Engineer: A tryptophan on one of its helices marks this site on a DUF4180 domain-containing protein from Alphaproteobacteria.

The target is: MTHLETLHDTPVLVFEAEGPKLDEHSVNDVLSEAWSADATWLAIPLERLAPGFLDLKTRMAGEVIQKFTNYRVGVAFVGDVTPWTGASTSLRDFVRESNRGRAVWFVLDRAEFEARLADTCASAT

The starting antibody Fv is: VH: QVQLQQSGPEDVKPGASVKISCKASGYSVSSDFDEWNWVKQSPGKGLEWLAHILIRIPKEYNPSLKSRATLTVDKSSSTVYLELRSLTSEDSSVYYCARKNLEDSTQAMEYWGQGTTVTVSS VL: DIVMTQTPSSLPVSLGDQASISCRSSQSLTDIYGNVYLEWYLQKPGQSPKLLIYKASNRFSGVPDRFSGSGSGTDFTLKISRVEAEDLGIYYCFQGLQLPYTFGAGTKLELK

This is the structural model for those sequences.
Amino acid sequence: MTHLETLHDTPVLVFEAEGPKLDEHSVNDVLSEAWSADATWLAIPLERLAPGFLDLKTRMAGEVIQKFTNYRVGVAFVGDVTPWTGASTSLRDFVRESNRGRAVWFVLDRAEFEARLADTCASAT
Amino acid sequence: QVQLQQSGPEDVKPGASVKISCKASGYSVSSDFDEWNWVKQSPGKGLEWLAHILIRIPKEYNPSLKSRATLTVDKSSSTVYLELRSLTSEDSSVYYCARKNLEDSTQAMEYWGQGTTVTVSS
Amino acid sequence: DIVMTQTPSSLPVSLGDQASISCRSSQSLTDIYGNVYLEWYLQKPGQSPKLLIYKASNRFSGVPDRFSGSGSGTDFTLKISRVEAEDLGIYYCFQGLQLPYTFGAGTKLELK
């Protein structure tokens, strides 16, 4: 299930924990859903990520993110990634560099996502 | 077979406008997953990316043409248009449309129209 | 704007030669996720450009295996192992990373 929310004048498609997993094969369905809802951002809980998504050797995250980036849809992955970043220096660097940008975020919770979104919107004005 | 068919040659005067069409056959252009690009080739010069359109995101134009160009899509006829206004002799070129599709892993301009020659002469 | 520098501008060859074309970008075309935004296009005389290579090294459908692309970051190469008459034309590299998207100036592959 998903629902549309407006956060800081930004339409966000919010994903619930239950539902189809996100991978390189399902990303087009996610984009289609975002466009049908007129959303420009996605908030996706970690529970919706396919097995291996946070394993950089699979290339799954890179390919999914490329599609979101190419088609100008922002994405926030919501949840505690420390179980994965604690075990992988490469993933920790990946998450850190993503979070320095404006379009792909790994955030602990909804409050962190909203704060980042507010800062991004304030800078655009 | 997928084909992109562009409108025919245009001979126009400086200051005029031109509207170039690019019609898809063999599939529908109404898909939100299609990205349409326009590329210019001036005589004796290479290729220059001009603009792209996807239905669901803001249109993007090369800064050199942003104020003089408008892209539109007619879903019912599977046709994409590039309108260029306030033409000068520097706009005399061949204009190509090219299609990129979100559903393909390629994410590159796989299909190209045959080109439309625009000649701006006084 | 990302500047794409192709060398050489003209490459005279005999049929059967190996050919090598260089493309250098003013900024990395490989992002932090490992995605590469470099493409190669061929424009034969009197024809529209055609896609040859995407993501720096992947041949597009129908492109003969004598074409190979390589490189990452800012330095890219297109090689043709045995040039055939149908390979003659102008080769362009293209970056799709940063707006405005840009092409290299082209390399004309021509007979000696």

Analyst: Every structure and binding outcome here is computed, not measured. Antibody residues carry HC or LC, for heavy or light chain, numbered sequentially along each; other residues are the target's. Each round is compared with the parent, the best design so far.

Engineer: Are HC R to S at position 56 and LC Y to F at position 33 worth keeping?

Analyst: Yes, predicted binding improves greatly, making this the parent. HC S56 still touches W35 but gives up arginine's hydrogen bond to its backbone. LC Y33 hydrogen-bonded to R59 and S98; without the hydroxyl, LC F33 nestles against L56, R59, A61, G62 and F94, a patch that plausibly suits a nonpolar ring. The pose also shifts, bringing HC E35 and HC H52 onto Y71, so neither mutation gets sole credit.

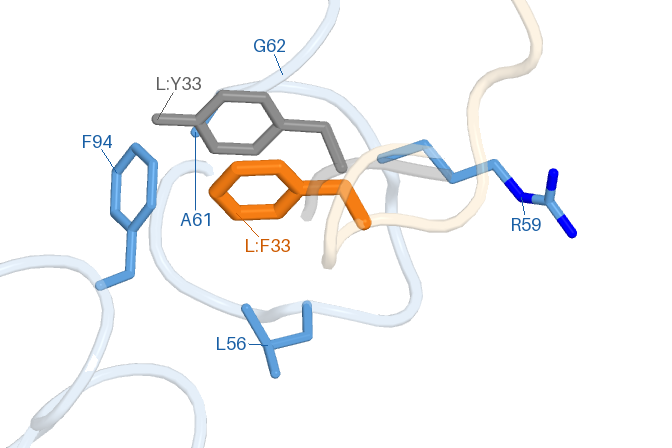
LC Y to F at position 33 near target L56, R59 and F94, with the old side chain (gray) overlaid on the new pose, the new one orange and the target blue. Throughout, dashed lines are the polar contacts of just the one model drawn; only those that persist from model to model count as bonds in the text.

Engineer: Does affinity rise or fall with HC I to V at position 57, LC Y to G at 37 and LC G to L at 96?

Analyst: Predicted affinity falls sharply, and no reliable pose emerges. In the parent, HC I57 lies against W35 and Y71, LC Y37 rests on Q66, and LC G96 grazes Q66 and N70. Removing the tyrosine ring may leave a gap, or leucine may crowd its neighbours.

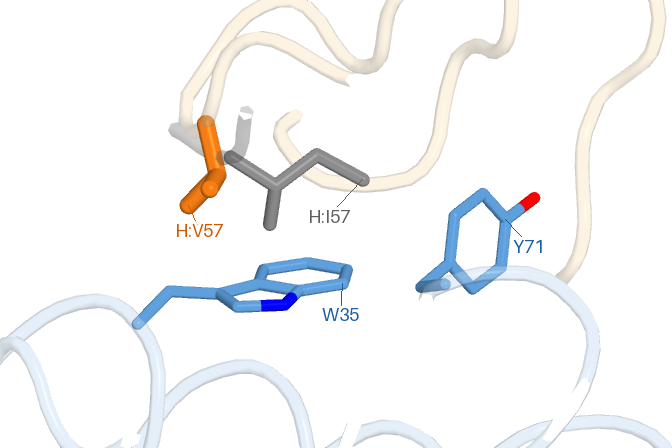
HC I to V at position 57, overlaid on the parent's pose near target W35 and Y71.

Engineer: Do HC L to V at position 54, LC Y to Q at 37 and LC L to P at 97 impair binding?

Analyst: Yes, severely, by prediction, with no dependable pose. Valine may fall short of W35 and Y71, which HC L54 touches. LC Y37 and the backbone of LC L97 both engage Q66; glutamine lacks the ring, and proline constrains the backbone.

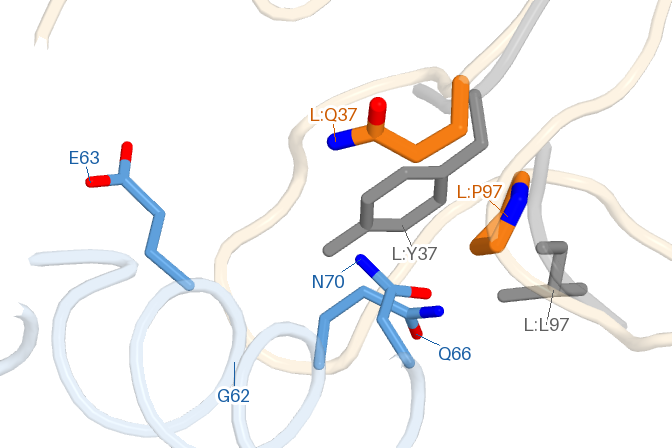
LC Y to Q at position 37 and L to P at 97, overlaid on the parent's pose near target Q66 and N70.

Engineer: Are HC E to V at position 60 and HC Q to D at 107 an upgrade?

Analyst: No, a large predicted downgrade, with the placement uncertain. Valine cannot keep the salt bridge from HC E60 to R72, and aspartate adds charge where HC Q107 only brushes K67. Either could be responsible.

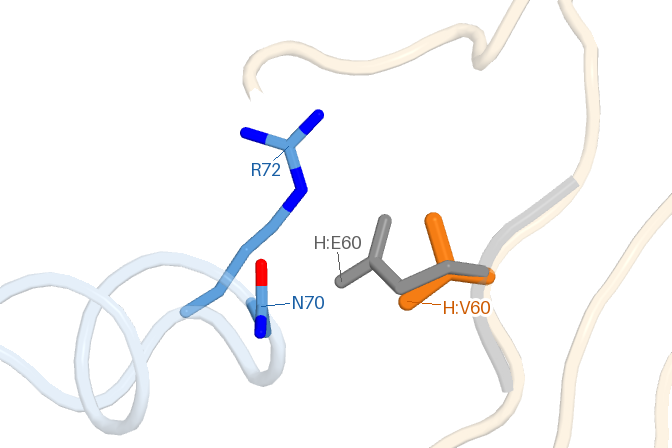
HC E to V at position 60, overlaid on the parent's pose near target N70 and R72.

Engineer: What happens with HC E to T at position 103 and LC G to W at 34?

Analyst: Binding probably deteriorates badly, and the model cannot settle on a pose. HC E103 hardly reaches N28, but the backbone of LC G34 hydrogen-bonds to R59. A bulky tryptophan may distort that stretch of CDR-L1.

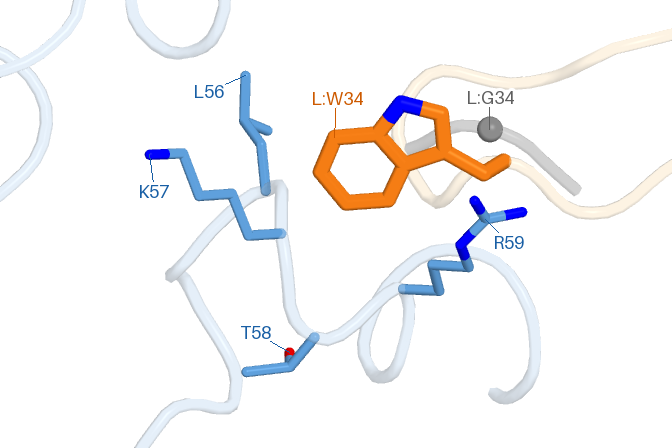
LC G to W at position 34, overlaid on the parent's pose near target L56 and R59.

Engineer: Which way does binding move with HC L to M at position 54, HC I to L at 57 and LC Y to R at 37?

Analyst: Steeply downward in the prediction, leaving no trustworthy pose. The HC mutations keep nonpolar side chains where the parent meets W35 and Y71, but alter their shape. LC R37 replaces the ring on Q66 with a flexible, charged chain, perhaps the harsher change.

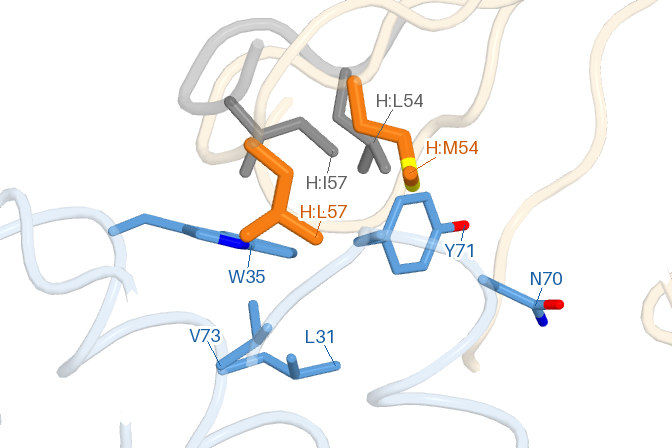
HC L to M at position 54 and I to L at 57, overlaid on the parent's pose near target W35 and Y71.

Engineer: Would HC H to Y at position 52, HC I to G at 57 and LC L to F at 97 be worth adopting?

Analyst: Yes, modelled binding improves, and all three carry forward. HC Y52, like histidine, hydrogen-bonds to the N70 backbone and leans on Y71. HC G57 surrenders most of isoleucine's contact, while HC P58 moves onto Y71. LC F97 keeps its backbone bond to Q66 and now packs there too. The larger rings may fill the interface better.

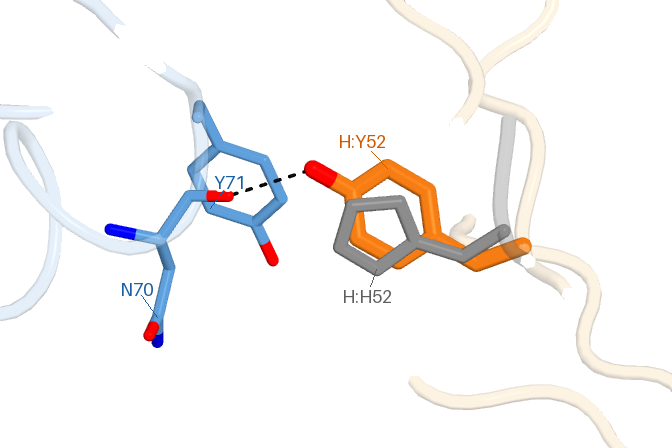
HC H to Y at position 52, with target N70 and Y71.

Engineer: Does LC I to W at position 32 gain or lose affinity?

Analyst: It gains predicted affinity and joins the parent. Isoleucine touched L56 and F94; tryptophan lies against D93 and F94. This mutation comes alone, so it earns the credit, probably because its broad ring covers more of that helix.

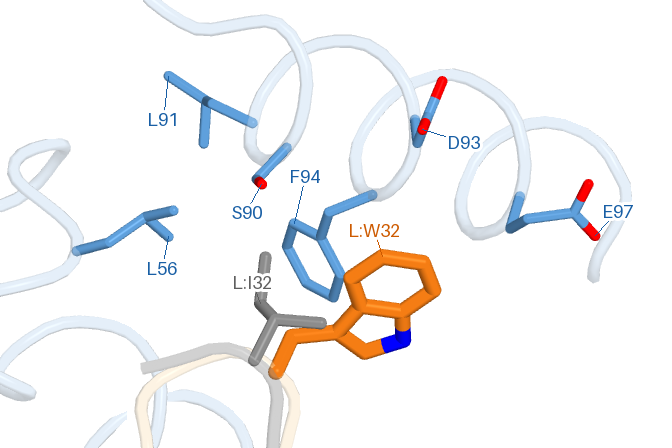
LC I to W at position 32, with target L56, D93, F94 and E97.

Engineer: Is binding impaired by HC Y to H at position 52, LC F to Y at 33 and LC L to D at 99?

Analyst: Yes, the predicted loss is large. HC H52 drops the N70 hydrogen bond, LC Y33 loses F94, and LC N35 lets go of R59. LC D99 forms a salt bridge with R72, which leucine only skimmed, but that apparently cannot compensate.

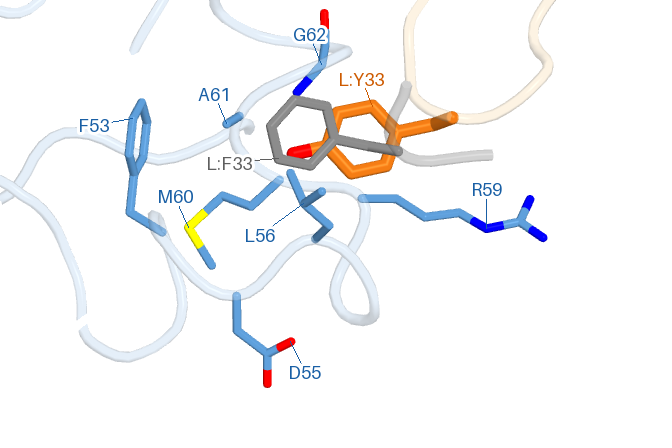
LC F to Y at position 33, with target L56, R59, A61 and G62.

Engineer: Do HC E to Y at position 60 and LC G to T at 96 count as an upgrade?

Analyst: Yes, a predicted upgrade, and both stay. HC Y60 still lies against R72 without the salt bridge, so that charge pair looks dispensable; aromatic rings often pair well with arginine. LC T96, like glycine, only grazes Q66 and N70. LC L99 closes on R72, while LC Y101 loses its hydrogen bond to N70.

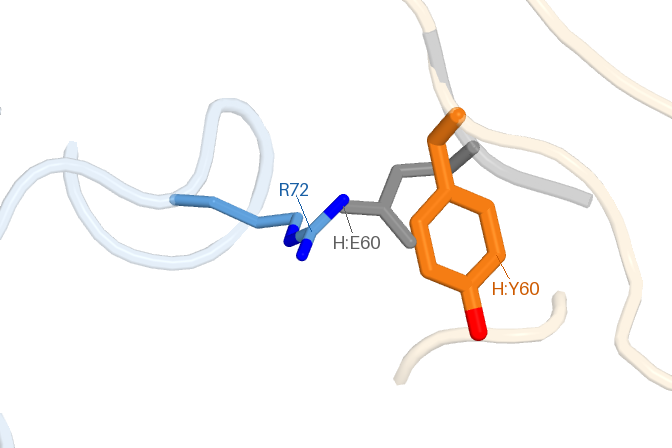
HC E to Y at position 60, with target R72.

Engineer: What becomes of binding with HC Y to R at position 60, HC L to F at 102 and LC G to A at 34?

Analyst: It probably deteriorates sharply. HC R60 scarcely meets R72, perhaps through charge repulsion, and LC A34 loses the backbone bond to R59. HC F102 spreads beyond Y71 onto N28, L31, W35 and K67, but its backbone bond to N28 goes, and HC E35 leaves Y71. Broader contact at one position guarantees nothing.

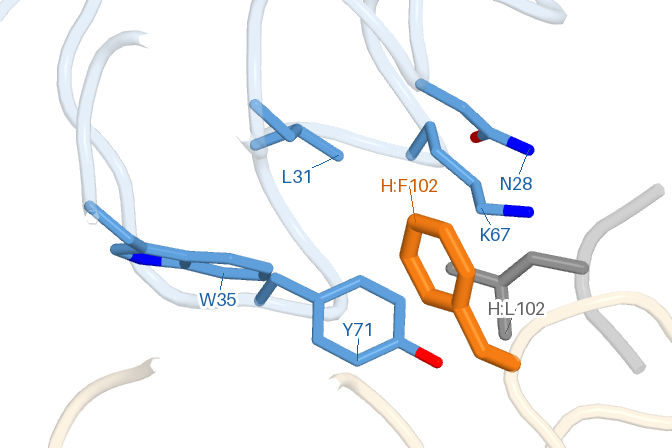
HC L to F at position 102, with target N28, L31, W35, K67 and Y71.

Engineer: Where do HC Y to N at position 60, LC N to Q at 35 and LC F to I at 97 take binding?

Analyst: Far downward, the model predicts. HC N60 trades packing on R72 for a hydrogen bond, and LC I97 keeps only the backbone bond to Q66. LC Q35 and neighbouring LC G34 both lose their bonds to R59, suggesting that glutamine is too long here.

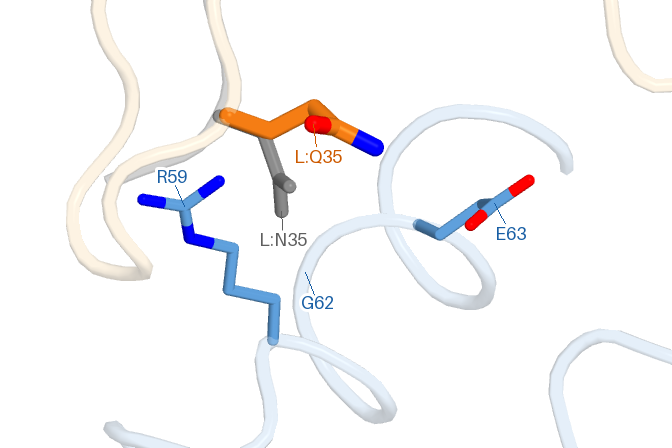
LC N to Q at position 35, with target R59, G62 and E63.

Engineer: Should HC S to Y at position 56, HC K to E at 100 and LC L to N at 99 be kept?

Analyst: No, computed binding declines steeply, with no credible pose. Polar asparagine may not replace the packing of LC L99 on N70 and R72. HC S56 merely brushes W35 and HC K100 has no lasting target contact, so contacts say little about those mutations.

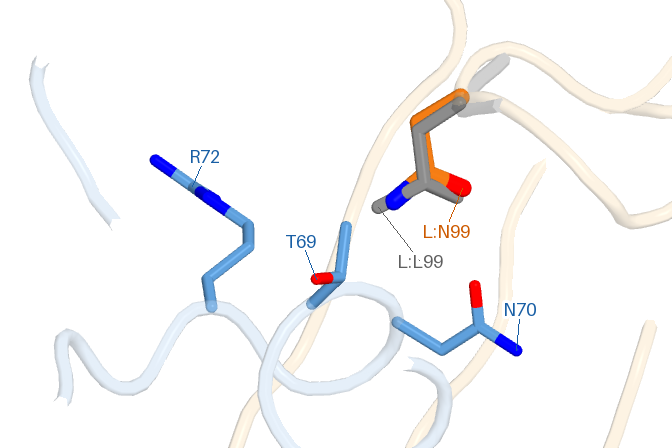
LC L to N at position 99, overlaid on the parent's pose near target N70 and R72.

Engineer: Is affinity gained or lost with HC L to D at position 102 and LC Y to A at 37?

Analyst: Much predicted affinity is lost, and the pose is unresolved. Aspartate puts charge where leucine sits against Y71, while alanine removes the ring from Q66. Both plausibly sacrifice close packing.

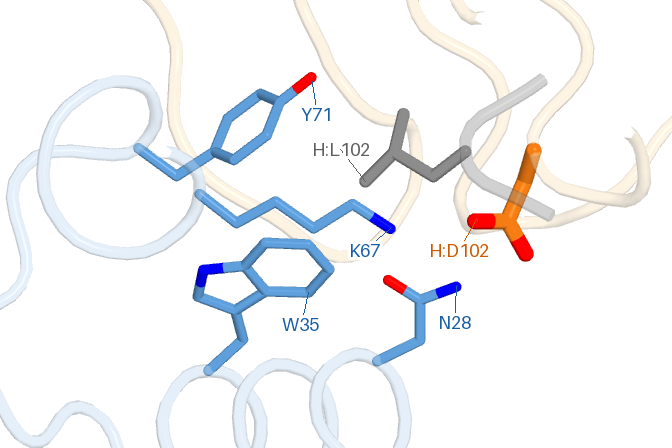
HC L to D at position 102, overlaid on the parent's pose near target N28, K67 and Y71.

Engineer: Do HC P to Y at position 58 and LC G to P at 34 harm binding?

Analyst: Yes, heavily in the prediction, with no convincing pose. HC P58 rests on W35, where tyrosine may not fit. Proline at LC 34 restricts a backbone that hydrogen-bonds to R59.

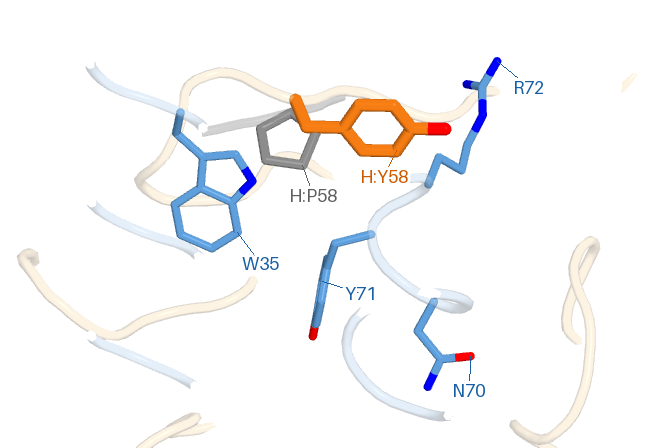
HC P to Y at position 58, overlaid on the parent's pose near target W35 and Y71.

Engineer: Which design comes out best?

Analyst: The parent that gained HC Y60 and LC T96. Its interface is confidently modelled, and it is predicted to bind far better than the start.

Its sequence is: VH: QVQLQQSGPEDVKPGASVKISCKASGYSVSSDFDEWNWVKQSPGKGLEWLAYILISGPKYYNPSLKSRATLTVDKSSSTVYLELRSLTSEDSSVYYCARKNLEDSTQAMEYWGQGTTVTVSS VL: DIVMTQTPSSLPVSLGDQASISCRSSQSLTDWFGNVYLEWYLQKPGQSPKLLIYKASNRFSGVPDRFSGSGSGTDFTLKISRVEAEDLGIYYCFQTFQLPYTFGAGTKLELK

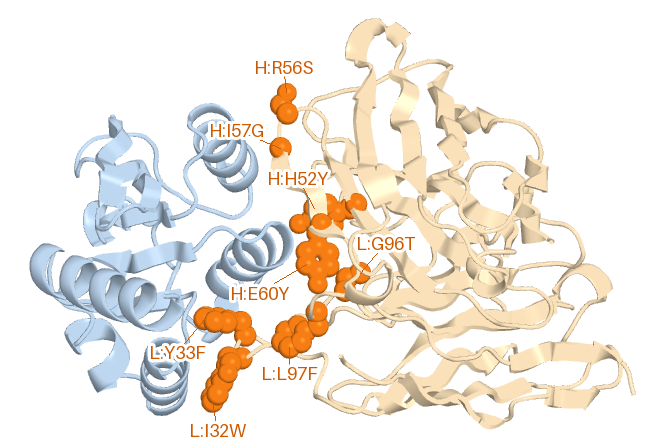
The final complex, with the target pale blue, the antibody pale orange and side chains that differ from the start as orange spheres.

Engineer: What does this target want from a binder?

Analyst: The predictions favor nonpolar HC L54, HC P58 and HC L102 around W35 and Y71, with HC E35 hydrogen-bonding to Y71. They favor rings elsewhere: HC Y52 at N70 and Y71, HC Y60 at R72, LC W32 and LC F33 at F94, and LC Y37 and LC F97 at Q66. Compact LC G34 and LC N35 hold R59.

They argue against enlarging those two, removing the LC Y37 ring, or making LC 99 or HC 102 polar. Only LC W32 is tested alone, so the other preferences are inferred from combined mutations.